# Fitting a nanobody to Pseudomonas QslA

The starting design is a 116-residue nanobody that lays its CDR2 and CDR3 loops across a largely helical surface of its target, a LasR-specific antiactivator QslA domain-containing protein from Pseudomonas. All structures and outcomes here are computed predictions, untested by experiment.

Target sequence: MSRRGVCRLAAHDEHPGVEINLPARQQAAFDLGANCAQAWLETPNPGWLWAGMLAERDLLRSEAARRAFDIGFLSRLHQRLRSPGDGGRPSG

Starting nanobody: QLQLVESGGGLVQAGGSMRLSCAASGSVSKANMGWHRQAPGKQRELVAAIFLNTIYYDDSVKGRFTISRDNTKNTVYLQMNSLKVEDTAVYYCARAEFSGGYKRYWGQGTQVTVSS

Backbone model:
């Protein structure tokens, strides 16, 4: 549970963590979304992400939790996309 | 092929406690594991989930229910305290995977009935 007034996306690899403009009480739902995105990104998986994400978000009862899940999912994907053009990891 | 088997349901008085168990035939350590419930005439709803280091609770159960897992026994638990009549439902263990596409598995469900 976040101790700040806002949600946080954890650092991953060479991408720094960031604060997200969502109330801290939504941290758990946000993290579920981010974890889903991470699990998808870690598999050799040519499939469509959105059908699975939508199915999982729809299991959350409240609109606020579904929105936080969505933002968590998209935030993790966005974090992955920002390298190497933003000063990403060195070429090997 | 993956199997989820719930146990521990039954009848309990309001204010009482009950612990549900979900034995999985495969690893639970990296999966999105959860408990859902469906009351008569209602849609199935997520009650609690444990996914990596994240634990989520629906607002209706926060402070009363605790989800946990034992990775060595491939088992997920739901400790339910301060039970209310409104908690009466069939409780389902569930698992979601994203490897090779999206898959979600459900147990058969276990009835929890809270009497006043």
């Amino acid at each position: 549970m976040s101790r700040r007034g806002v949600c946080r996306l954890a650092a991953h690899d060479e991408h720094p963590g960031v604060e997200i403009n969502l109330p801290a009480r939504q941290q758990a739902a946000f993290d579920l979304g981010a974890n889903c995105a991470q699990a998808w990104l870690e598999t050799p998986n040519p499939g469509w992400l959105w059908a699975g994400m939508l199915a999982e978000r729809d299991l959350l009862r409240s609109e606020a939790a579904r929105r936080a899940f969505d933002i968590g999912f998209l935030s993790r994907l966005h974090q992955r996309l920002r390298s190497p053009g933003d000063g990403g990891r060195p070429s090997g | 092929q993956l199997q989820l088997v719930e146990s521990g349901g039954g009848l309990v008085q309001a204010g009482g406690s009950m612990r549900l168990s979900c034995a999985a035939s495969g690893s639970v350590s990296k999966a999105n594991m959860g408990w859902h419930r469906q009351a008569p005439g209602k849609q199935r709803e997520l009650v609690a989930a444990i996914f990596l280091n994240t634990i989520y609770y629906d607002d209706s159960v926060k402070g009363r229910f605790t989800i946990s897992r034992d990775n060595t026994k491939n088992t997920v638990y739901l400790q339910m305290n301060s039970l209310k009549v409104e908690d009466t439902a069939v409780y389902y263990c569930a698992r979601a995977e994203f490897s090779g596409g999206y898959k979600r598995y459900w147990g058969q469900g276990t009835q929890v009935t809270v009497s006043s």

Numbering runs sequentially along each chain, without an antibody scheme. In CDR2, Phe51, Thr54 and Tyr56 cover the target helix from Ala28 to Cys36. In CDR3, Phe98 lies against target Ala39 and its neighbours, while Tyr102 and Arg104 converge on target Glu56. Framework Glu45 forms a salt bridge with target Arg61.

## 1. Phe51Leu and Thr54Val

How does the Phe51Leu, Thr54Val variant bind compared with the starting design? It is predicted to bind far more weakly.

Both original residues hydrogen-bond to target Asn35, Phe51 through backbone, and both rest on target Leu32. Valine mimics threonine's shape without its hydroxyl, and leucine removes the ring. Either loss could matter, but the variant cannot be placed reliably.

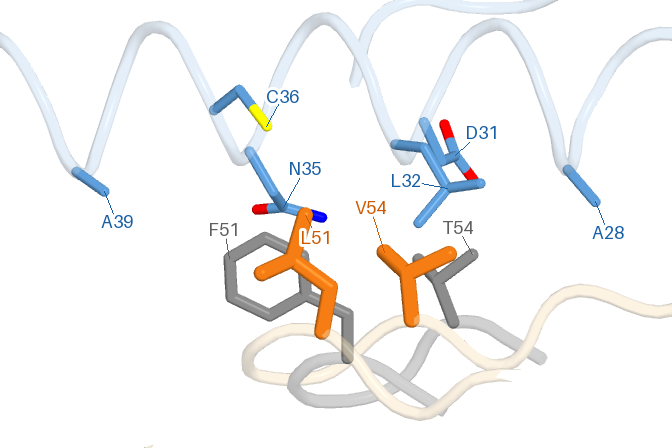
Phe51Leu and Thr54Val near target Leu32, Asn35 and Cys36, with old side chains gray, new ones orange and target residues blue. Only one of the repeated predictions is pictured each time, with dashes for its possible hydrogen bonds; the description keeps to bonds found in a majority of the models.

## 2. Ala96Val and Glu97Asp

Do Ala96Val and Glu97Asp increase binding, decrease it or leave it unchanged? Predicted binding increases, and both are carried forward.

In CDR3, Ala96 only grazes target Glu56, whereas the larger valine settles against it. Position 97 makes no lasting contact either way. Better filling may explain the gain, although binder Asn32 loses its hydrogen bond to Glu56 and Phe51 loses contact with target Leu32.

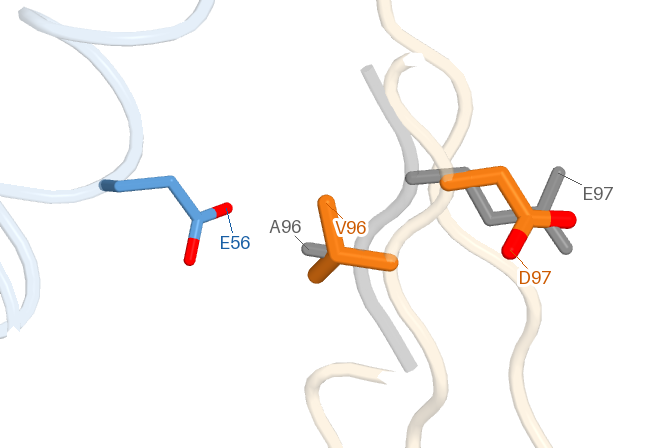
Ala96Val and Glu97Asp beside target Glu56.

## 3. Ile55Thr and Tyr56Asp

Is the Ile55Thr, Tyr56Asp variant a downgrade from the best design so far? Yes, a large predicted downgrade.

Ile55 is peripheral, but Tyr56 covers target Ala28, Ala29, Leu32 and Leu60. A short, charged aspartate probably suits this greasy patch poorly, and no dependable complex emerges.

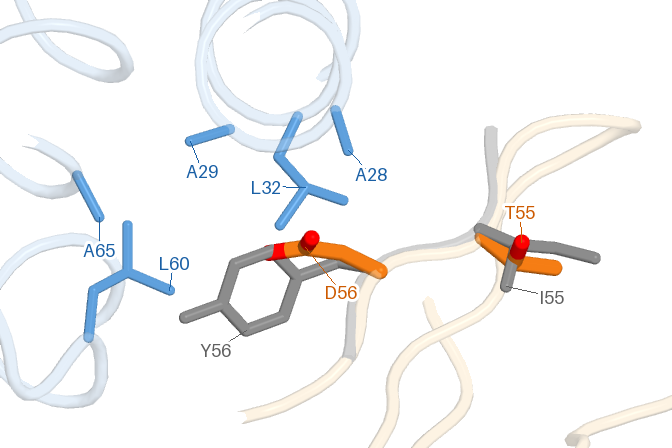
Tyr56Asp and Ile55Thr overlaid on the earlier pose, near target Ala28, Leu32 and Leu60.

## 4. Val96Ile and Arg104Phe

What do Val96Ile and Arg104Phe do to the strength of the complex? They are predicted to weaken it.

The nanobody docks differently. Ile96 leaves target Glu56 to brush Ala39 and Leu49, and position 104 trades its Glu56 salt bridge for contact with target Trp48. The new hydrophobic contacts apparently fail to compensate.

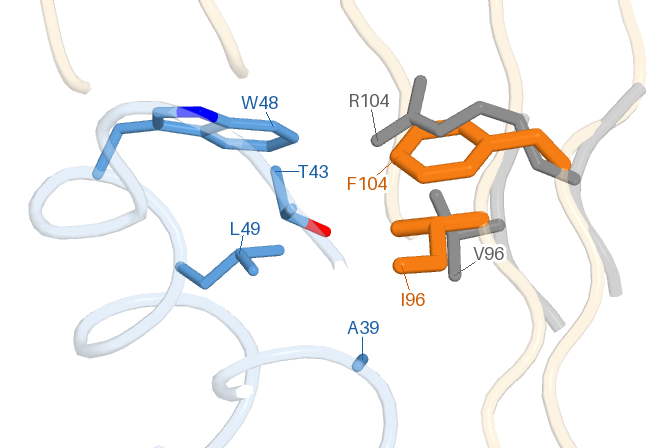
Arg104Phe and Val96Ile near target Ala39, Trp48 and Leu49, with the old binder overlaid on the new pose.

## 5. Phe51Lys and Thr54Gln

Is the Phe51Lys, Thr54Gln variant a stronger binder? No, it is predicted to be about equivalent, and it is not kept.

Lys51 hardly reaches target Asn35, but Gln54 preserves a hydrogen bond to it. CDR2 loses packing, along with the salt bridge from Asp58 to target Arg61. New contacts may offset this: binder Leu46 and Arg104 engage target Leu59, and Tyr102 meets target Trp48.

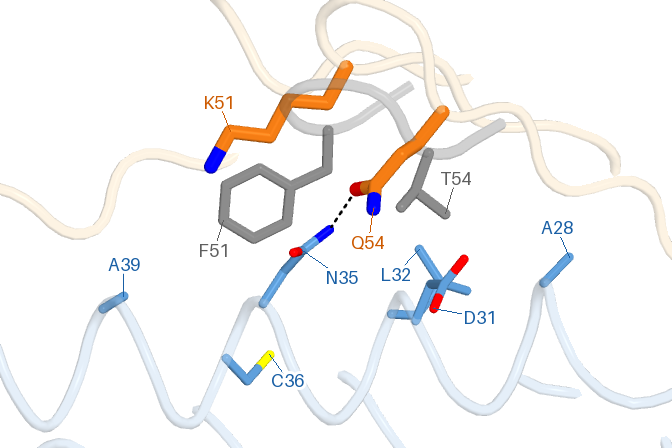
Thr54Gln and Phe51Lys near target Asp31, Leu32 and Asn35.

## 6. Phe98Arg and Arg104Lys

Is it true that Phe98Arg and Arg104Lys change binding very little? No, predicted binding deteriorates sharply.

Phe98 sits on target Ala39 and Leu49, a nonpolar site unlikely to welcome arginine. Lysine keeps the charge at 104 but may pair less well with target Glu56. With no trustworthy placement, both explanations remain guesses.

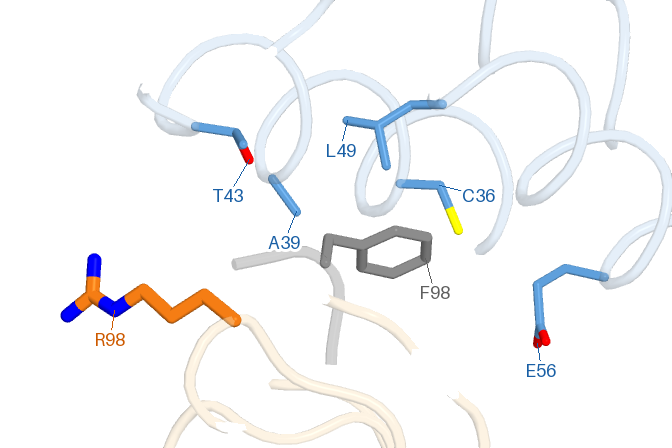
Phe98Arg overlaid on the earlier pose, near target Ala39 and Leu49.

## 7. Leu52Gln, Ile55Trp, Phe98Asp and Tyr102His

How does binding compare after Leu52Gln, Ile55Trp, Phe98Asp and Tyr102His? It is expected to be much weaker.

The variant finds no convincing fit. Aspartate brings charge to Phe98's hydrophobic site, and histidine may be too short to reproduce Tyr102's hydrogen bond to target Glu56. Replacing Leu52, which leans on target Asn35, could also contribute.

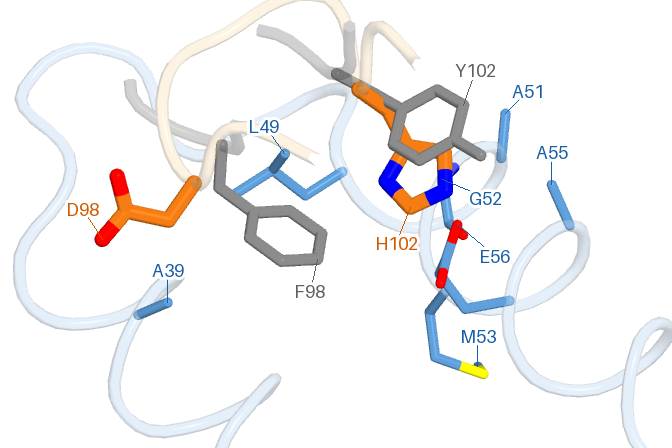
Tyr102His and Phe98Asp overlaid on the earlier pose, near target Ala39, Leu49 and Glu56.

## 8. Thr54Ala, Tyr56Met, Gly100Ser and Tyr102Gln

Does binding rise, fall or hold with Thr54Ala, Tyr56Met, Gly100Ser and Tyr102Gln? Predicted binding falls steeply.

Alanine lacks the hydroxyl that Thr54 offers target Asn35, and aromatic rings disappear from both loops. Gly100 only skims the target, so those losses seem the likelier causes, though the new arrangement is uncertain.

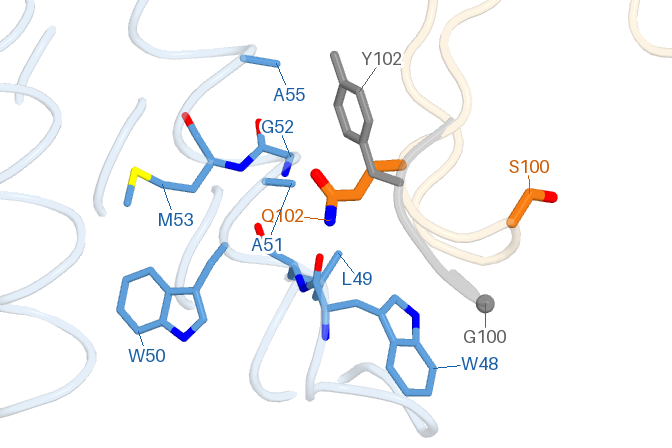
Tyr102Gln and Gly100Ser overlaid on the earlier pose, near target Trp48, Gly52 and Ala55.

## 9. Val96Trp and Arg104Tyr

Should Val96Trp with Arg104Tyr count as a downgrade? Yes, the prediction is far worse.

Both original residues meet target Glu56. Tryptophan may crowd that spot, and tyrosine cannot form a salt bridge. No reliable docking results.

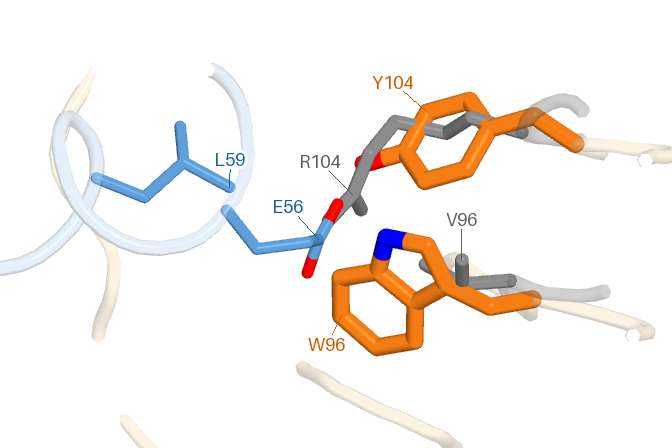
Arg104Tyr and Val96Trp overlaid on the earlier pose, near target Glu56 and Leu59.

## 10. Phe98Ile and Gly101Tyr

What do Phe98Ile and Gly101Tyr do to the complex? They greatly reduce its predicted strength.

Ile98 keeps target Ala39, loses Leu49, and gains Cys36 and a backbone hydrogen bond to Thr43. Tyr101 rests on target Trp48, which glycine only brushed. These reasonable-looking contacts do not explain so large a drop.

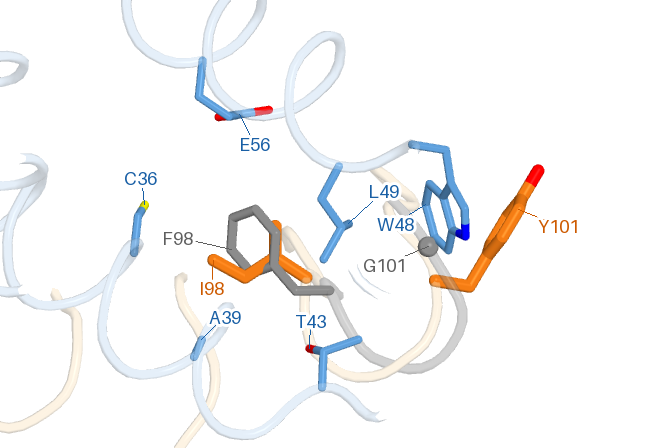
Phe98Ile and Gly101Tyr near target Ala39, Thr43, Trp48 and Leu49.

## 11. Thr54Asn and Arg104Pro

Do Thr54Asn and Arg104Pro make a stronger binder? No, a far weaker one is predicted.

Proline removes the charge facing target Glu56 and may distort CDR3. Asparagine could in principle still bond to target Asn35, but the placement is too uncertain to tell.

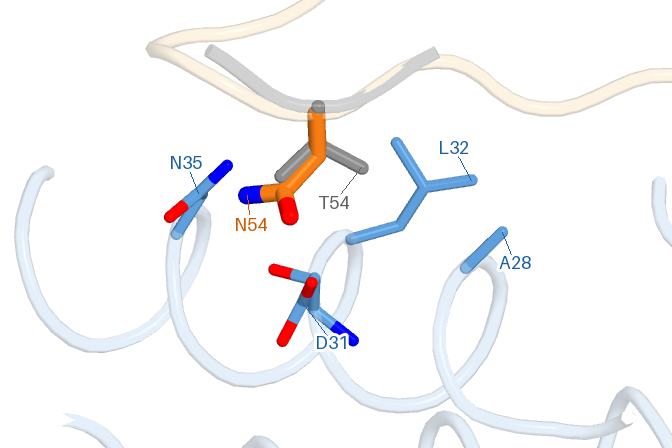
Thr54Asn overlaid on the earlier pose, near target Asp31, Leu32 and Asn35.

## 12. Thr54Leu, Tyr56Leu, Phe98Tyr and Tyr102Met

Is binding nearly unchanged by Thr54Leu, Tyr56Leu, Phe98Tyr and Tyr102Met? No, modelled binding deteriorates badly.

The Leu54 and Met102 side chains cannot replace the hydrogen bonds to target Asn35 and Glu56, while Leu56 and Tyr98 alter the hydrophobic anchors. No clear binding mode appears, suggesting that greasiness alone is insufficient.

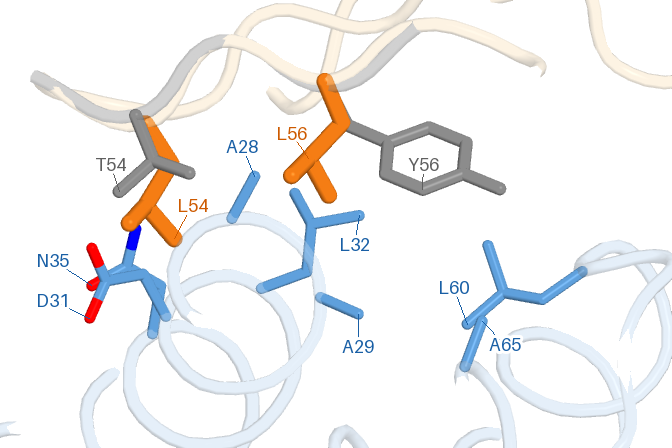
Thr54Leu and Tyr56Leu overlaid on the earlier pose, near target Leu32, Asn35 and Leu60.

## 13. Asn32Tyr, Leu52Gly, Ile55Glu and Gly101Tyr

How does the variant with Asn32Tyr, Leu52Gly, Ile55Glu and Gly101Tyr bind? It is predicted to bind more tightly, and becomes the best design so far.

In CDR1, Asn32 scarcely reaches target Glu56, but tyrosine spans target Leu32, Cys36 and Glu56, a plausible source of the gain. Gly52 gives up contact with target Asn35, Glu55 stays peripheral, and Tyr101 has no consistent partner. Framework His36 also loses contact with target Leu59.

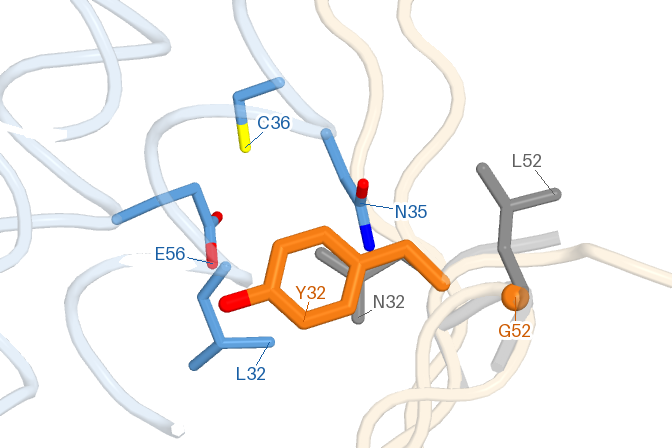
Asn32Tyr and Leu52Gly near target Leu32, Asn35, Cys36 and Glu56.

## 14. Gly52Phe, Val96Ala, Asp97Glu and Tyr101Gly

Do Gly52Phe, Val96Ala, Asp97Glu and Tyr101Gly raise, lower or preserve binding? They lower predicted binding greatly.

The CDR3 substitutions restore the starting loop. Ala96 still meets target Glu56 and Phe52 gains target Asn35, but binder Phe98 slips off target Ala39. The replaced residues may help shape CDR3, though the contacts explain little.

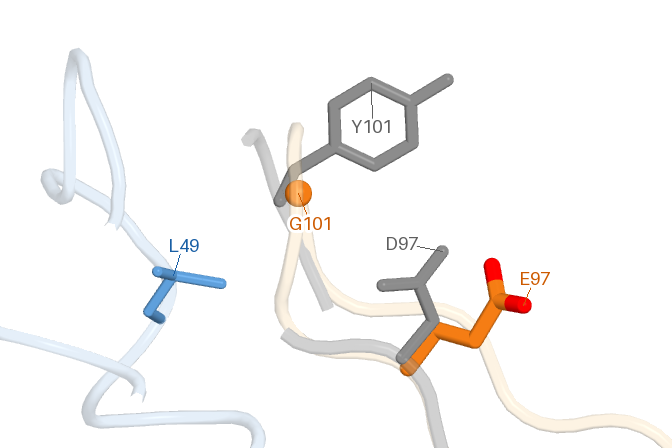
Tyr101Gly and Asp97Glu with target Leu49.

## 15. Asn53Asp and Gly100Glu

Is the Asn53Asp, Gly100Glu variant a step down? No, it is a predicted upgrade, and both substitutions are kept.

Position 53 in CDR2 has no stable target contact before or after. Gly100 skims the target from Thr43 to Pro46, whereas Glu100 grazes Trp48. Such faint contacts leave the gain unexplained.

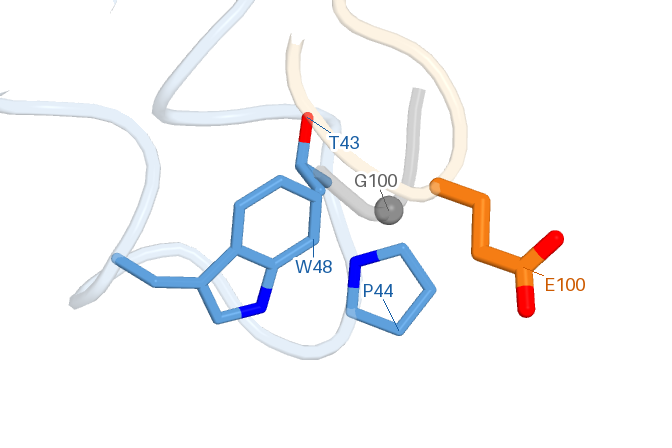
Gly100Glu near target Thr43, Pro44 and Trp48.

## 16. Phe51Leu, Val96Met, Tyr101Phe and Arg104Lys

How do Phe51Leu, Val96Met, Tyr101Phe and Arg104Lys affect the complex? They are predicted to weaken it severely.

Each looks conservative, yet each alters a contact: Phe51 with the target's Asn35 helix, Val96 and Arg104 with its Glu56, and Tyr101, by now, with its Trp48. Small mismatches may add up, and the variant has no credible placement.

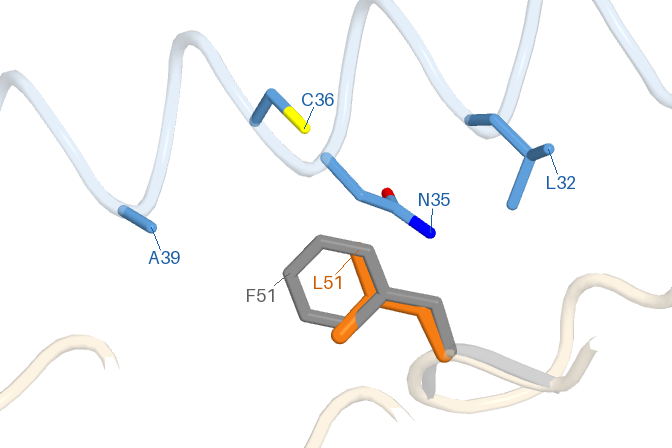
Phe51Leu overlaid on the earlier pose, near target Leu32, Asn35 and Cys36.

## What this target wants

The best design overall is variant 15, which includes the substitutions from variants 2 and 13 and is predicted to bind far better than the start, with a confidently modelled interface.

Final nanobody: QLQLVESGGGLVQAGGSMRLSCAASGSVSKAYMGWHRQAPGKQRELVAAIFGDTEYYDDSVKGRFTISRDNTKNTVYLQMNSLKVEDTAVYYCARVDFSEYYKRYWGQGTQVTVSS

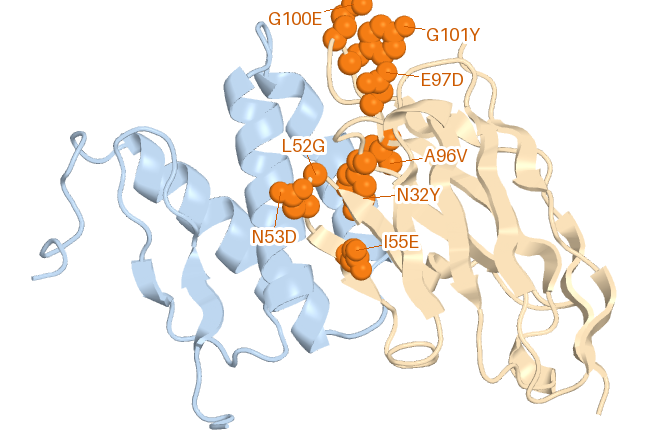
The final complex, with the target pale blue, the binder pale orange and side chains that differ from the start as orange spheres.

Every variant changes several residues, so individual preferences are inferences. Around target Glu56, the predictions favor arginine at binder position 104 for a salt bridge, tyrosine at 102 for a hydrogen bond, and compact Val96 and broad Tyr32 for packing. They also favor aromatic rings on the hydrophobic patches: Tyr56 on target Leu32 and Leu60, and Phe98 on target Cys36, Ala39, Leu49 and Met53.

Target Asn35 appears to want a hydrogen-bonding partner at binder position 54. Phe51 with Thr54 serves, as does Lys51 with Gln54, so that ring is replaceable. Acidic Glu45 and Asp58 complement target Arg61.

The predictions argue against charge at binder positions 56 and 98, and against giving up the polar bonds to target Asn35 and Glu56. They favor keeping those anchors and varying the lightly engaged positions around them.